The target is the archaeal divalent-cation tolerance protein CutA.

Target sequence: MNPVVVITTCPKGQGDKLKEKIVKRKLGACVSIFQVKSTYWWQDNITSDNEDMLIIKTLDEKLEALFGLFKEIHPYTVPEFIVIPVKIVGPYLKWLKEVLTENPQNKT

Starting binder sequence: GLAALAAEVESEIRRFFGPDAEILSMRATVRNGITTFDVRFRDPDNPEEPVYAQFIFREDGSIAAYIFFNRRR

Predicted starting complex, target first:
Amino acid sequence: MNPVVVITTCPKGQGDKLKEKIVKRKLGACVSIFQVKSTYWWQDNITSDNEDMLIIKTLDEKLEALFGLFKEIHPYTVPEFIVIPVKIVGPYLKWLKEVLTENPQNKT
Amino acid sequence: GLAALAAEVESEIRRFFGPDAEILSMRATVRNGITTFDVRFRDPDNPEEPVYAQFIFREDGSIAAYIFFNRRR
Repeated sequence: MNPVVVITTCPKGQGDKLKEKIVKRKLGACVSIFQVKSTYWWQDNITSDNEDMLIIKTLDEKLEALFGLFKEIHPYTVPEFIVIPVKIVGPYLKWLKEVLTENPQNKT
Repeated sequence: GLAALAAEVESEIRRFFGPDAEILSMRATVRNGITTFDVRFRDPDNPEEPVYAQFIFREDGSIAAYIFFNRRR
């Protein structure tokens, strides 16, 4: 079970509903939201939008189900789904694995 | 090798989009030991709009990050 961070963005104010479902369904151990202003090229113009950015701490084994939840309820049709394998040191990793497993005695 | 990394990329795409996901194009760029795959593929659940992936591999062959997206928000 390898820890990963998933990053996605959604329209400002819509992140709390997504965060709640992610944590409630054990698809992320911790979800942090912060407000960002995204600036990018769109139709030959530089455009800025206010968005919620979600940082989701989870396990590789949760990624398929997390992606499936996004297909179900994320406000964008194909939202950005950035996967970053990470190293988590010490007891935080143990806590993260315990929170996310339905049957922890069967995990390696 | 590059072929093994490409197989891993295809496997990861099909993990999320299913075995019927169809690779439309794949380009590998190697730069300063970093290998980047840029992939365009067809999602069988939404075949009219291609999905894009980028996979970034470290010099030792481990994944640094990857993303799925389309050109719409």

All structures and changes in binding described here were computed, and none was measured.

Computed against the starting binder, which served as the first template, R15M+Y66I was strongly negative for binding. Binder R15, in the first helix, had formed salt bridges with target D60 and E64, while Y66, in the fourth strand, had paired its backbone with target V83. The mutant could not be placed reliably on the target. Methionine cannot form salt bridges, a plausible cost, but neither swap was tested alone.

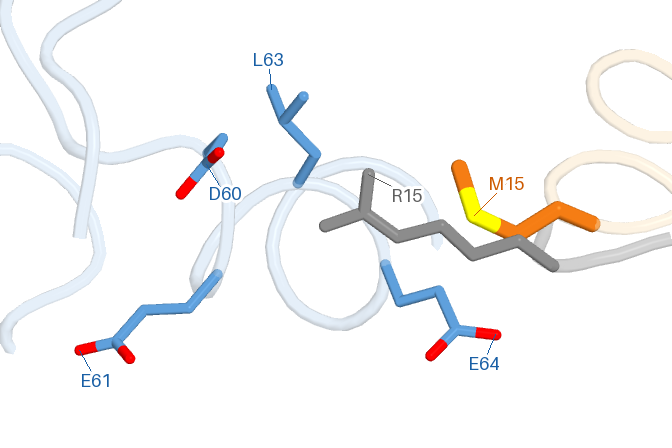
R15M beside target D60, E61, L63 and E64, with the old side chain gray, the new one orange and target residues blue. Only one of the repeated predictions is pictured each time, with dashes for its possible hydrogen bonds; a bond that most other predictions lack is treated as absent in the text.

The F41I+I67R mutant was predicted to bind more tightly than the template. Binder position 41, in the second strand, made no lasting target contact before or after. In the fourth strand, R67 preserved the isoleucine's contact with target I82 and added a salt bridge to E80. That charge pairing may have helped, although an indirect contribution from I41 could not be excluded. This mutant became the template.

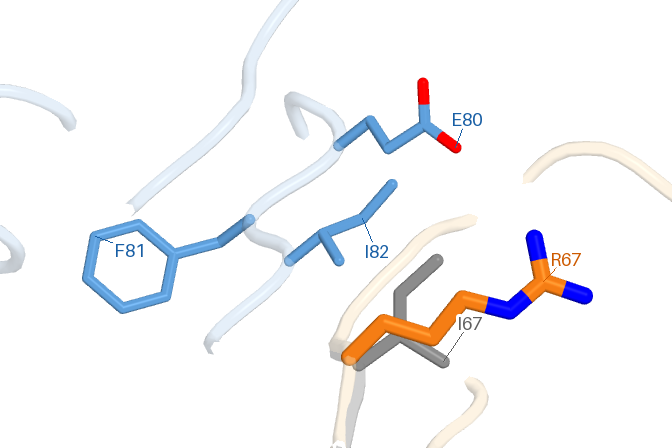
I67R with target E80, F81 and I82.

Next came N70M+R71W, which diminished predicted binding. Both swaps lay in the loop after the binder's fourth strand. M70 rested against target V78 as the asparagine had, and position 71 had no persistent partner as either arginine or tryptophan. The added hydrophobic bulk brought no new contact, and the reason for the decline was unclear.

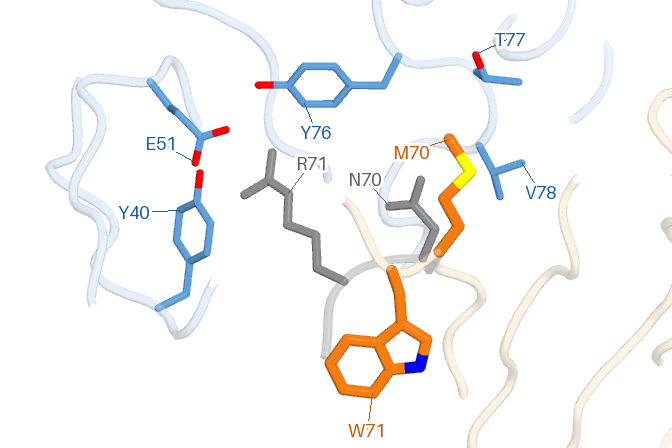
N70M+R71W with target Y40, E51, Y76, T77 and V78.

The expected effect of R58D+R67I was weaker binding. Binder loop position 58 stayed out of steady contact. Restoring isoleucine at 67 kept the contact with target I82 but removed the salt bridge to E80, against which binder F69 now lay. Losing the bridge could explain the result, though so could the charge reversal at 58.

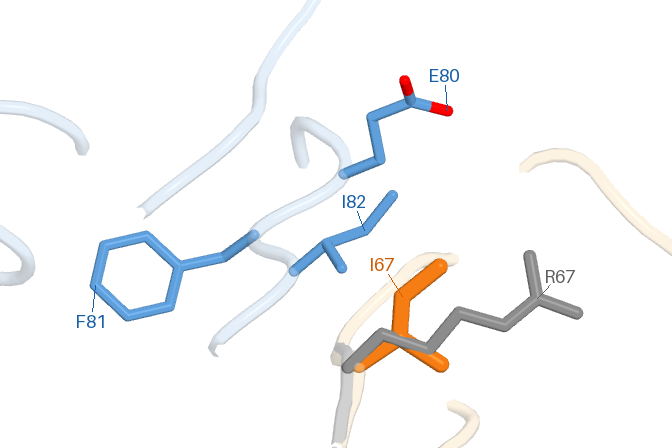
R67I with target E80, F81 and I82.

D20G+R67E seemed, in the model, to hurt binding. Binder loop position 20 had no stable target partner in either form. E67 still leaned on target I82, but it put a negative charge near E80 where a positive one had been. Repulsion was a reasonable explanation, with the flexibility of G20 another possible cost.

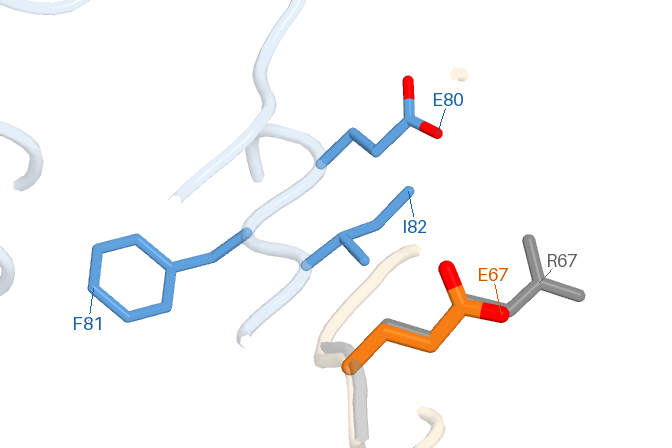
R67E with target E80, F81 and I82.

Compared with the template, R67A+N70G was computed to be positive for binding. A67 gave up the salt bridge to target E80 but still touched I82, while G70 traded asparagine's contact with target V78 for a backbone hydrogen bond to it. Binder E49, F69 and R72 gained contacts with target T77, E80 and Y40, respectively. Glycine tolerates unusual backbone angles and may have let the loop settle closer, though the swaps were not separated. The E80 bridge was evidently dispensable in this setting, and both swaps entered the template.

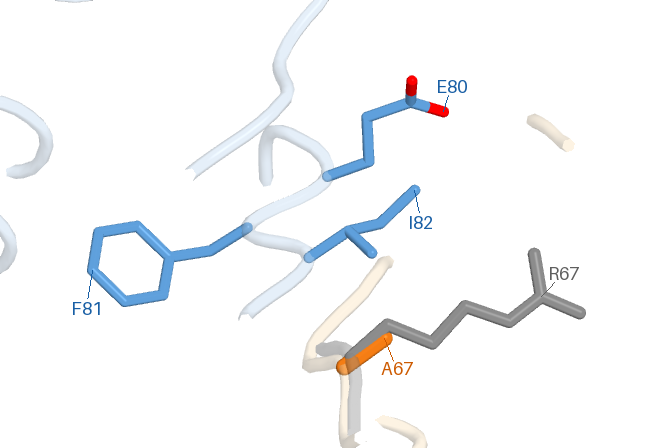
R67A with target E80, F81 and I82.

The modelled complex with Y66F+G70E was much less tight than the template's. Binder F66, lacking only the tyrosine hydroxyl, retained its contacts with target V83. E70 lay against target V78 without glycine's backbone hydrogen bond. Binder R72 also lost target Y40 and its salt bridge to E51, and binder E49 lost target T77. This pattern pointed to a disturbed loop at 70, without clearing Y66F.

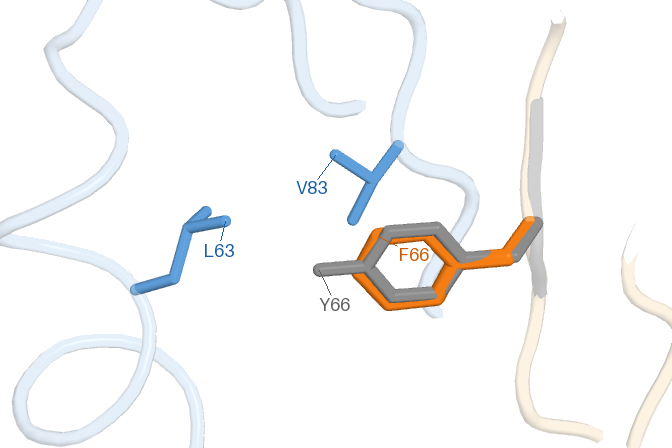
Y66F with target L63 and V83.

With F68K+R72F, predicted binding was greatly diminished. In the binder's fourth strand, F68 had nestled against target F67 and F81 and paired with the F81 backbone. Binder R72 had hydrogen-bonded to target T9, lain against Y40 and Y76, and formed a salt bridge with E51. No dependable binding arrangement emerged for the mutant. Putting a charge into an aromatic patch and removing one from beside an acid could each have contributed.

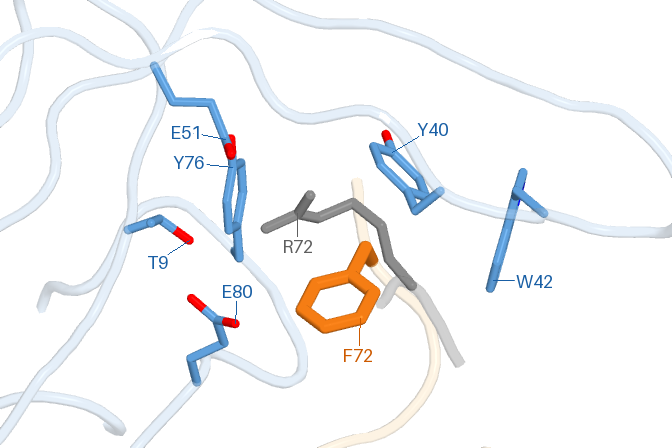
R72F with target T9, Y40, W42, E51, Y76 and E80.

V51W+F68M was expected to make binding much weaker. In the binder's third strand, W51 reached beyond the valine's partner, target V78, to F67 and P79. M68 kept the phenylalanine's partners, target F67 and F81. Yet binder R72 lost target Y40 and E51, and binder E49 lost target T77. The indole may have crowded the interface, or methionine may have filled the aromatic site poorly.

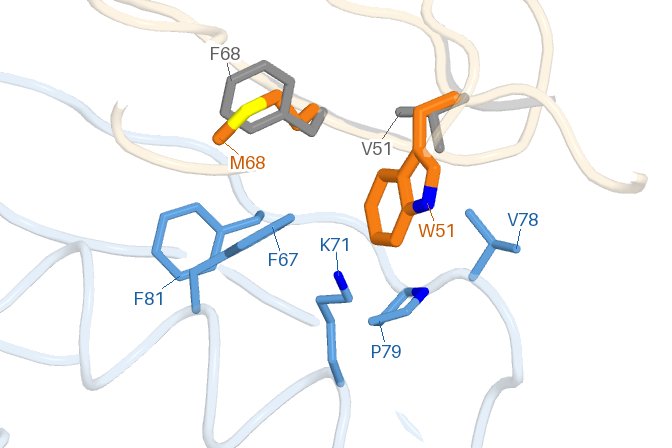
V51W+F68M with target F67, K71, V78, P79 and F81.

N46R appeared to matter little for predicted binding. This binder loop asparagine had only grazed target T77, whereas arginine hydrogen-bonded to the backbones of target K71 and T77. Meanwhile binder R72 lost contact with target Y76. The changes may have offset each other, or the exposed hydrogen bonds may have been worth little in competition with water. The swap was not kept.

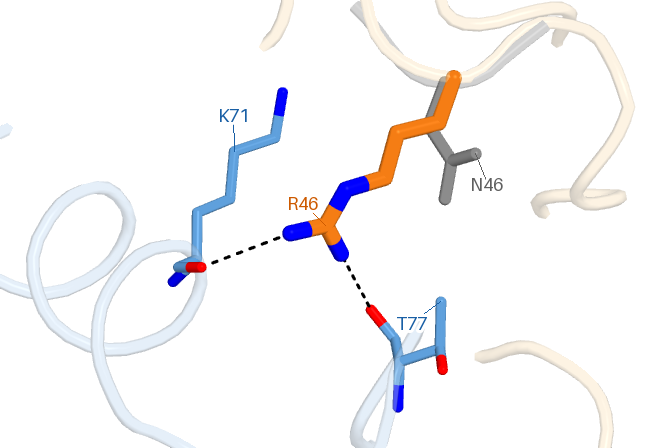
N46R with target K71 and T77.

Computed against the template, R71N was flat for binding. Arginine and asparagine at this binder loop position each only brushed target W42, suggesting that the long, charged side chain contributed little here. The template retained R71.

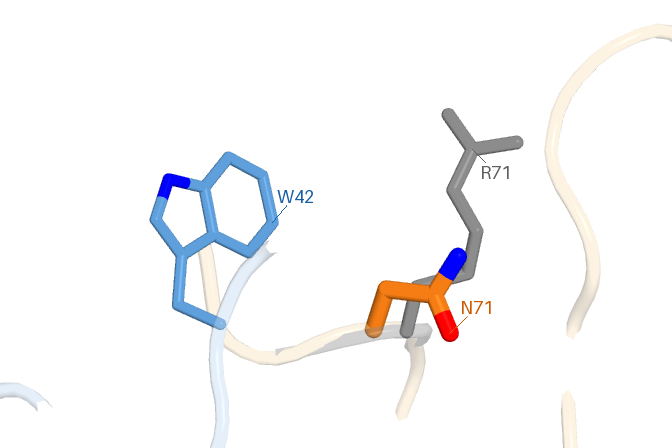
R71N with target W42.

The A64F+F68W mutant was predicted to bind far less tightly. In the binder's fourth strand, position 64 still only skimmed target I84 and P85, and W68 kept the contacts with target F67 and F81. Binder A65 gained target I84, and R73 replaced R72 as the partner of target E51. However, binder F16 lost target F81, and R72 lost target Y76. The larger ring at 68 may have displaced its neighbours, though F64 could have shared the blame.

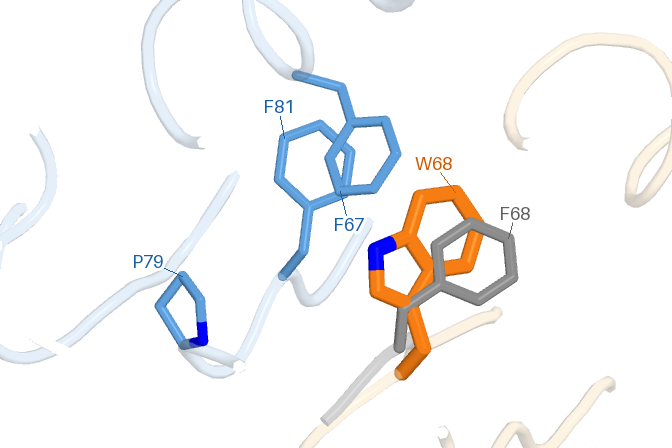
F68W with target F67, P79 and F81.

The single swap P50I enhanced predicted binding. Both residues at this binder loop position made only glancing contact with target V78, so direct packing did not explain the gain. Instead, binder E49 gained contact with target V78, and binder R71 with T77. Releasing proline's backbone constraint perhaps allowed these loops to fit better. I50 joined the template.

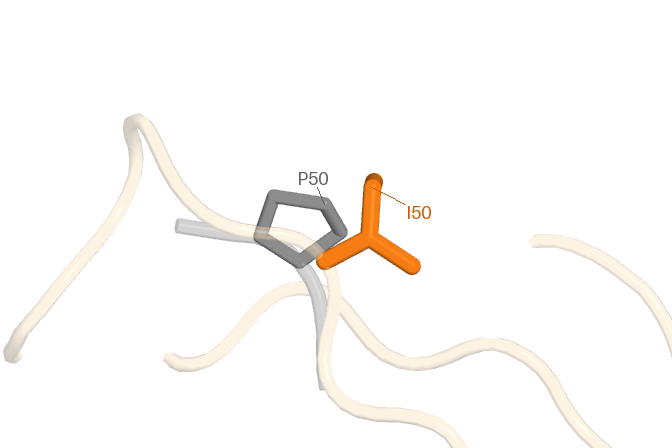
P50I, with no target residue close enough to be drawn.

For R15N+F17M, the predicted effect was much weaker binding. In the binder's first helix, N15 still touched target E64 but lost the salt bridges to D60 and E64 and the hydrogen bond to the D60 backbone. M17 kept target F67 but no longer reached K71. Farther away, binder I63 lost target P85, and binder R71 lost W42 and T77. A short, neutral residue seemed ill suited to the acidic patch, although its effect was not isolated.

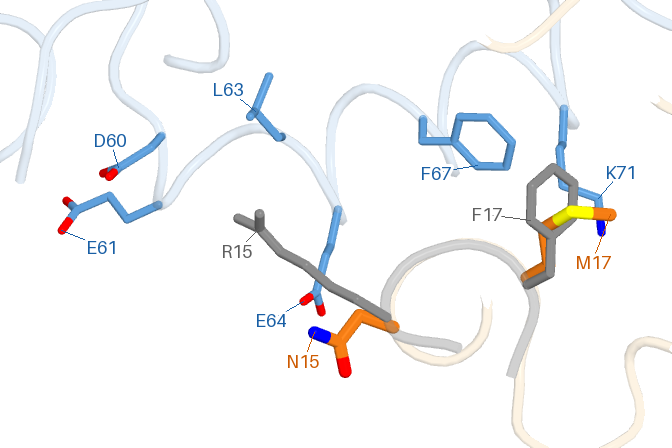
R15N+F17M with target D60, E61, L63, E64, F67 and K71.

In the model, Y66L+R72W seemed to hurt binding badly. Binder L66 maintained the contacts with target V83. Binder R72 had engaged target Y40, Y76, E51 and the T77 backbone, whereas W72 merely grazed Y40 and W41. Binder R73 stepped in at target Y40 and E51 and hydrogen-bonded to T9, apparently without making up the loss. Binder R71 also lost target T77 and its backbone bond to V78, and I63 lost target P85.

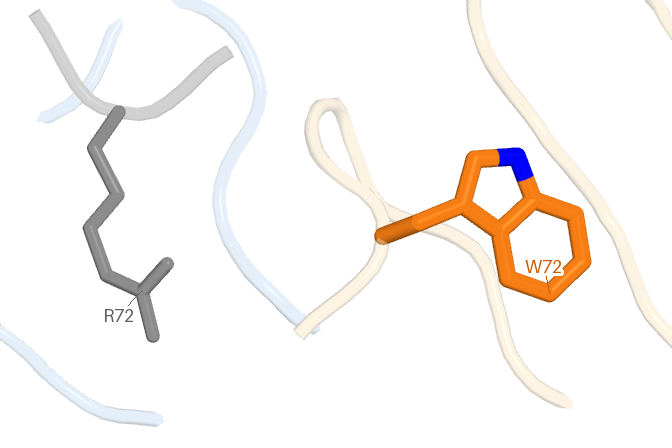
R72W, with the old binder laid onto the new pose and no target residue close enough to be drawn.

R72L alone was computed to be strongly negative for binding. Leucine held none of the binder arginine's target contacts, and binder R71 and I63 again lost target T77, V78 and P85. This isolated the importance of position 72. Arginine probably suited it by laying a long side chain against the target's tyrosines while pairing its charge with E51, a combination that leucine, phenylalanine and tryptophan could not offer.

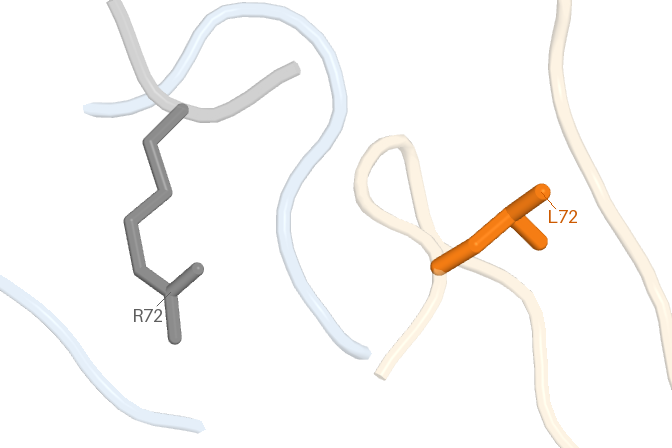
R72L, with the old binder laid onto the new pose and no target residue close enough to be drawn.

The modelled complex with R15Y+F16I was far weaker than the template's. Binder Y15 hydrogen-bonded to the backbones of target D60 and E61 but could form no salt bridges. Next to it in the helix, I16 kept target L63 and F67 while losing the phenylalanine's reach to E64 and F81. Binder R71 also lost target W42, T77 and V78. Both lost charge and poorer hydrophobic filling were plausible causes.

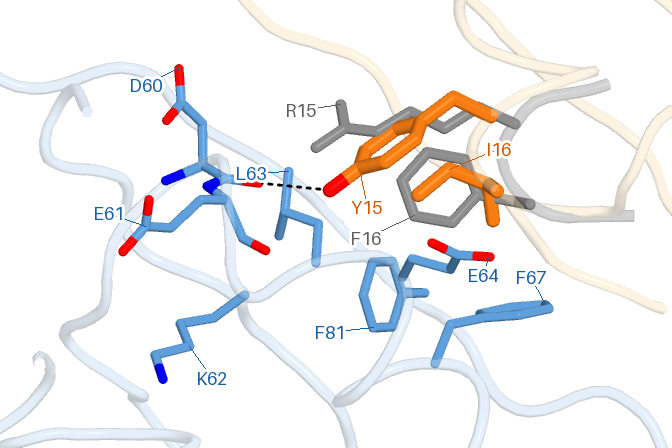
R15Y+F16I with target D60, E61, K62, L63, E64, F67 and F81.

With F16Y+G70W, predicted binding fell sharply. Binder Y16 retained contact with target L63, E64, F67 and F81, though its hydroxyl may have been unwelcome in so hydrophobic a site. W70 spread over target F67, V78 and P79 but lost glycine's backbone bond to V78. Binder E49 and V51 came away from target V78, and E49 from T77. As with glutamate, a side chain at 70 seemed to obstruct the close fit.

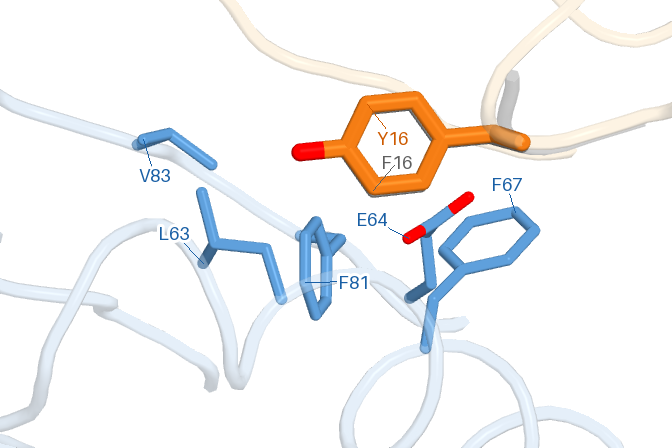
F16Y with target L63, E64, F67, F81 and V83.

The best design overall was the template established by P50I, which differed from the start by F41I+P50I+I67A+N70G. It was predicted to bind far better than the starting binder, with a confidently modelled interface.

Final binder sequence: GLAALAAEVESEIRRFFGPDAEILSMRATVRNGITTFDVRIRDPDNPEEIVYAQFIFREDGSIAAYAFFGRRR

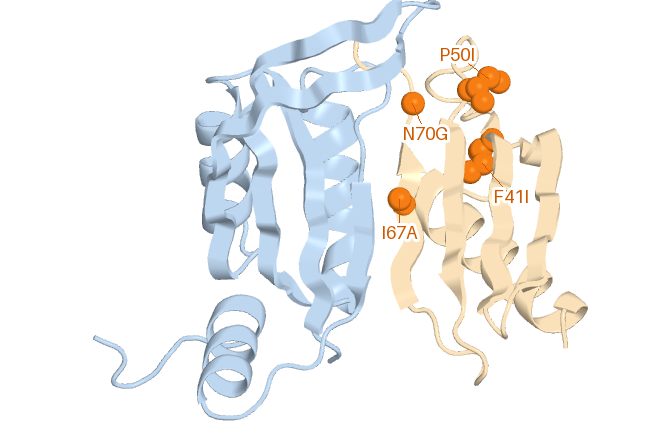
The final complex, with the target pale blue, the binder pale orange and side chains that differ from the start shown as orange spheres.

The predictions favored a binder whose fourth strand and following loop ran along the target backbone, with binder Y66, F68, R71 and R72 hydrogen-bonding to target V83, F81, V78 and T77, respectively. Glycine at 70, also bonded to V78, appeared to permit that fit. Alanine sufficed at 67, and isoleucine was preferred to proline at 50.

The clearest side-chain preference was for arginine at binder 72, beside target Y40, Y76 and E51. Evidence from paired swaps also favored arginine at 15, facing target D60 and E64, and phenylalanines at 16, 17 and 68, covering the hydrophobic patch formed by target L63, F67 and F81. The predictions argued against replacing either arginine with a neutral residue, placing an acid near target E80, or adding bulk at binder 51, 68 or 70, where a larger side chain tended to come at the expense of neighbouring contacts.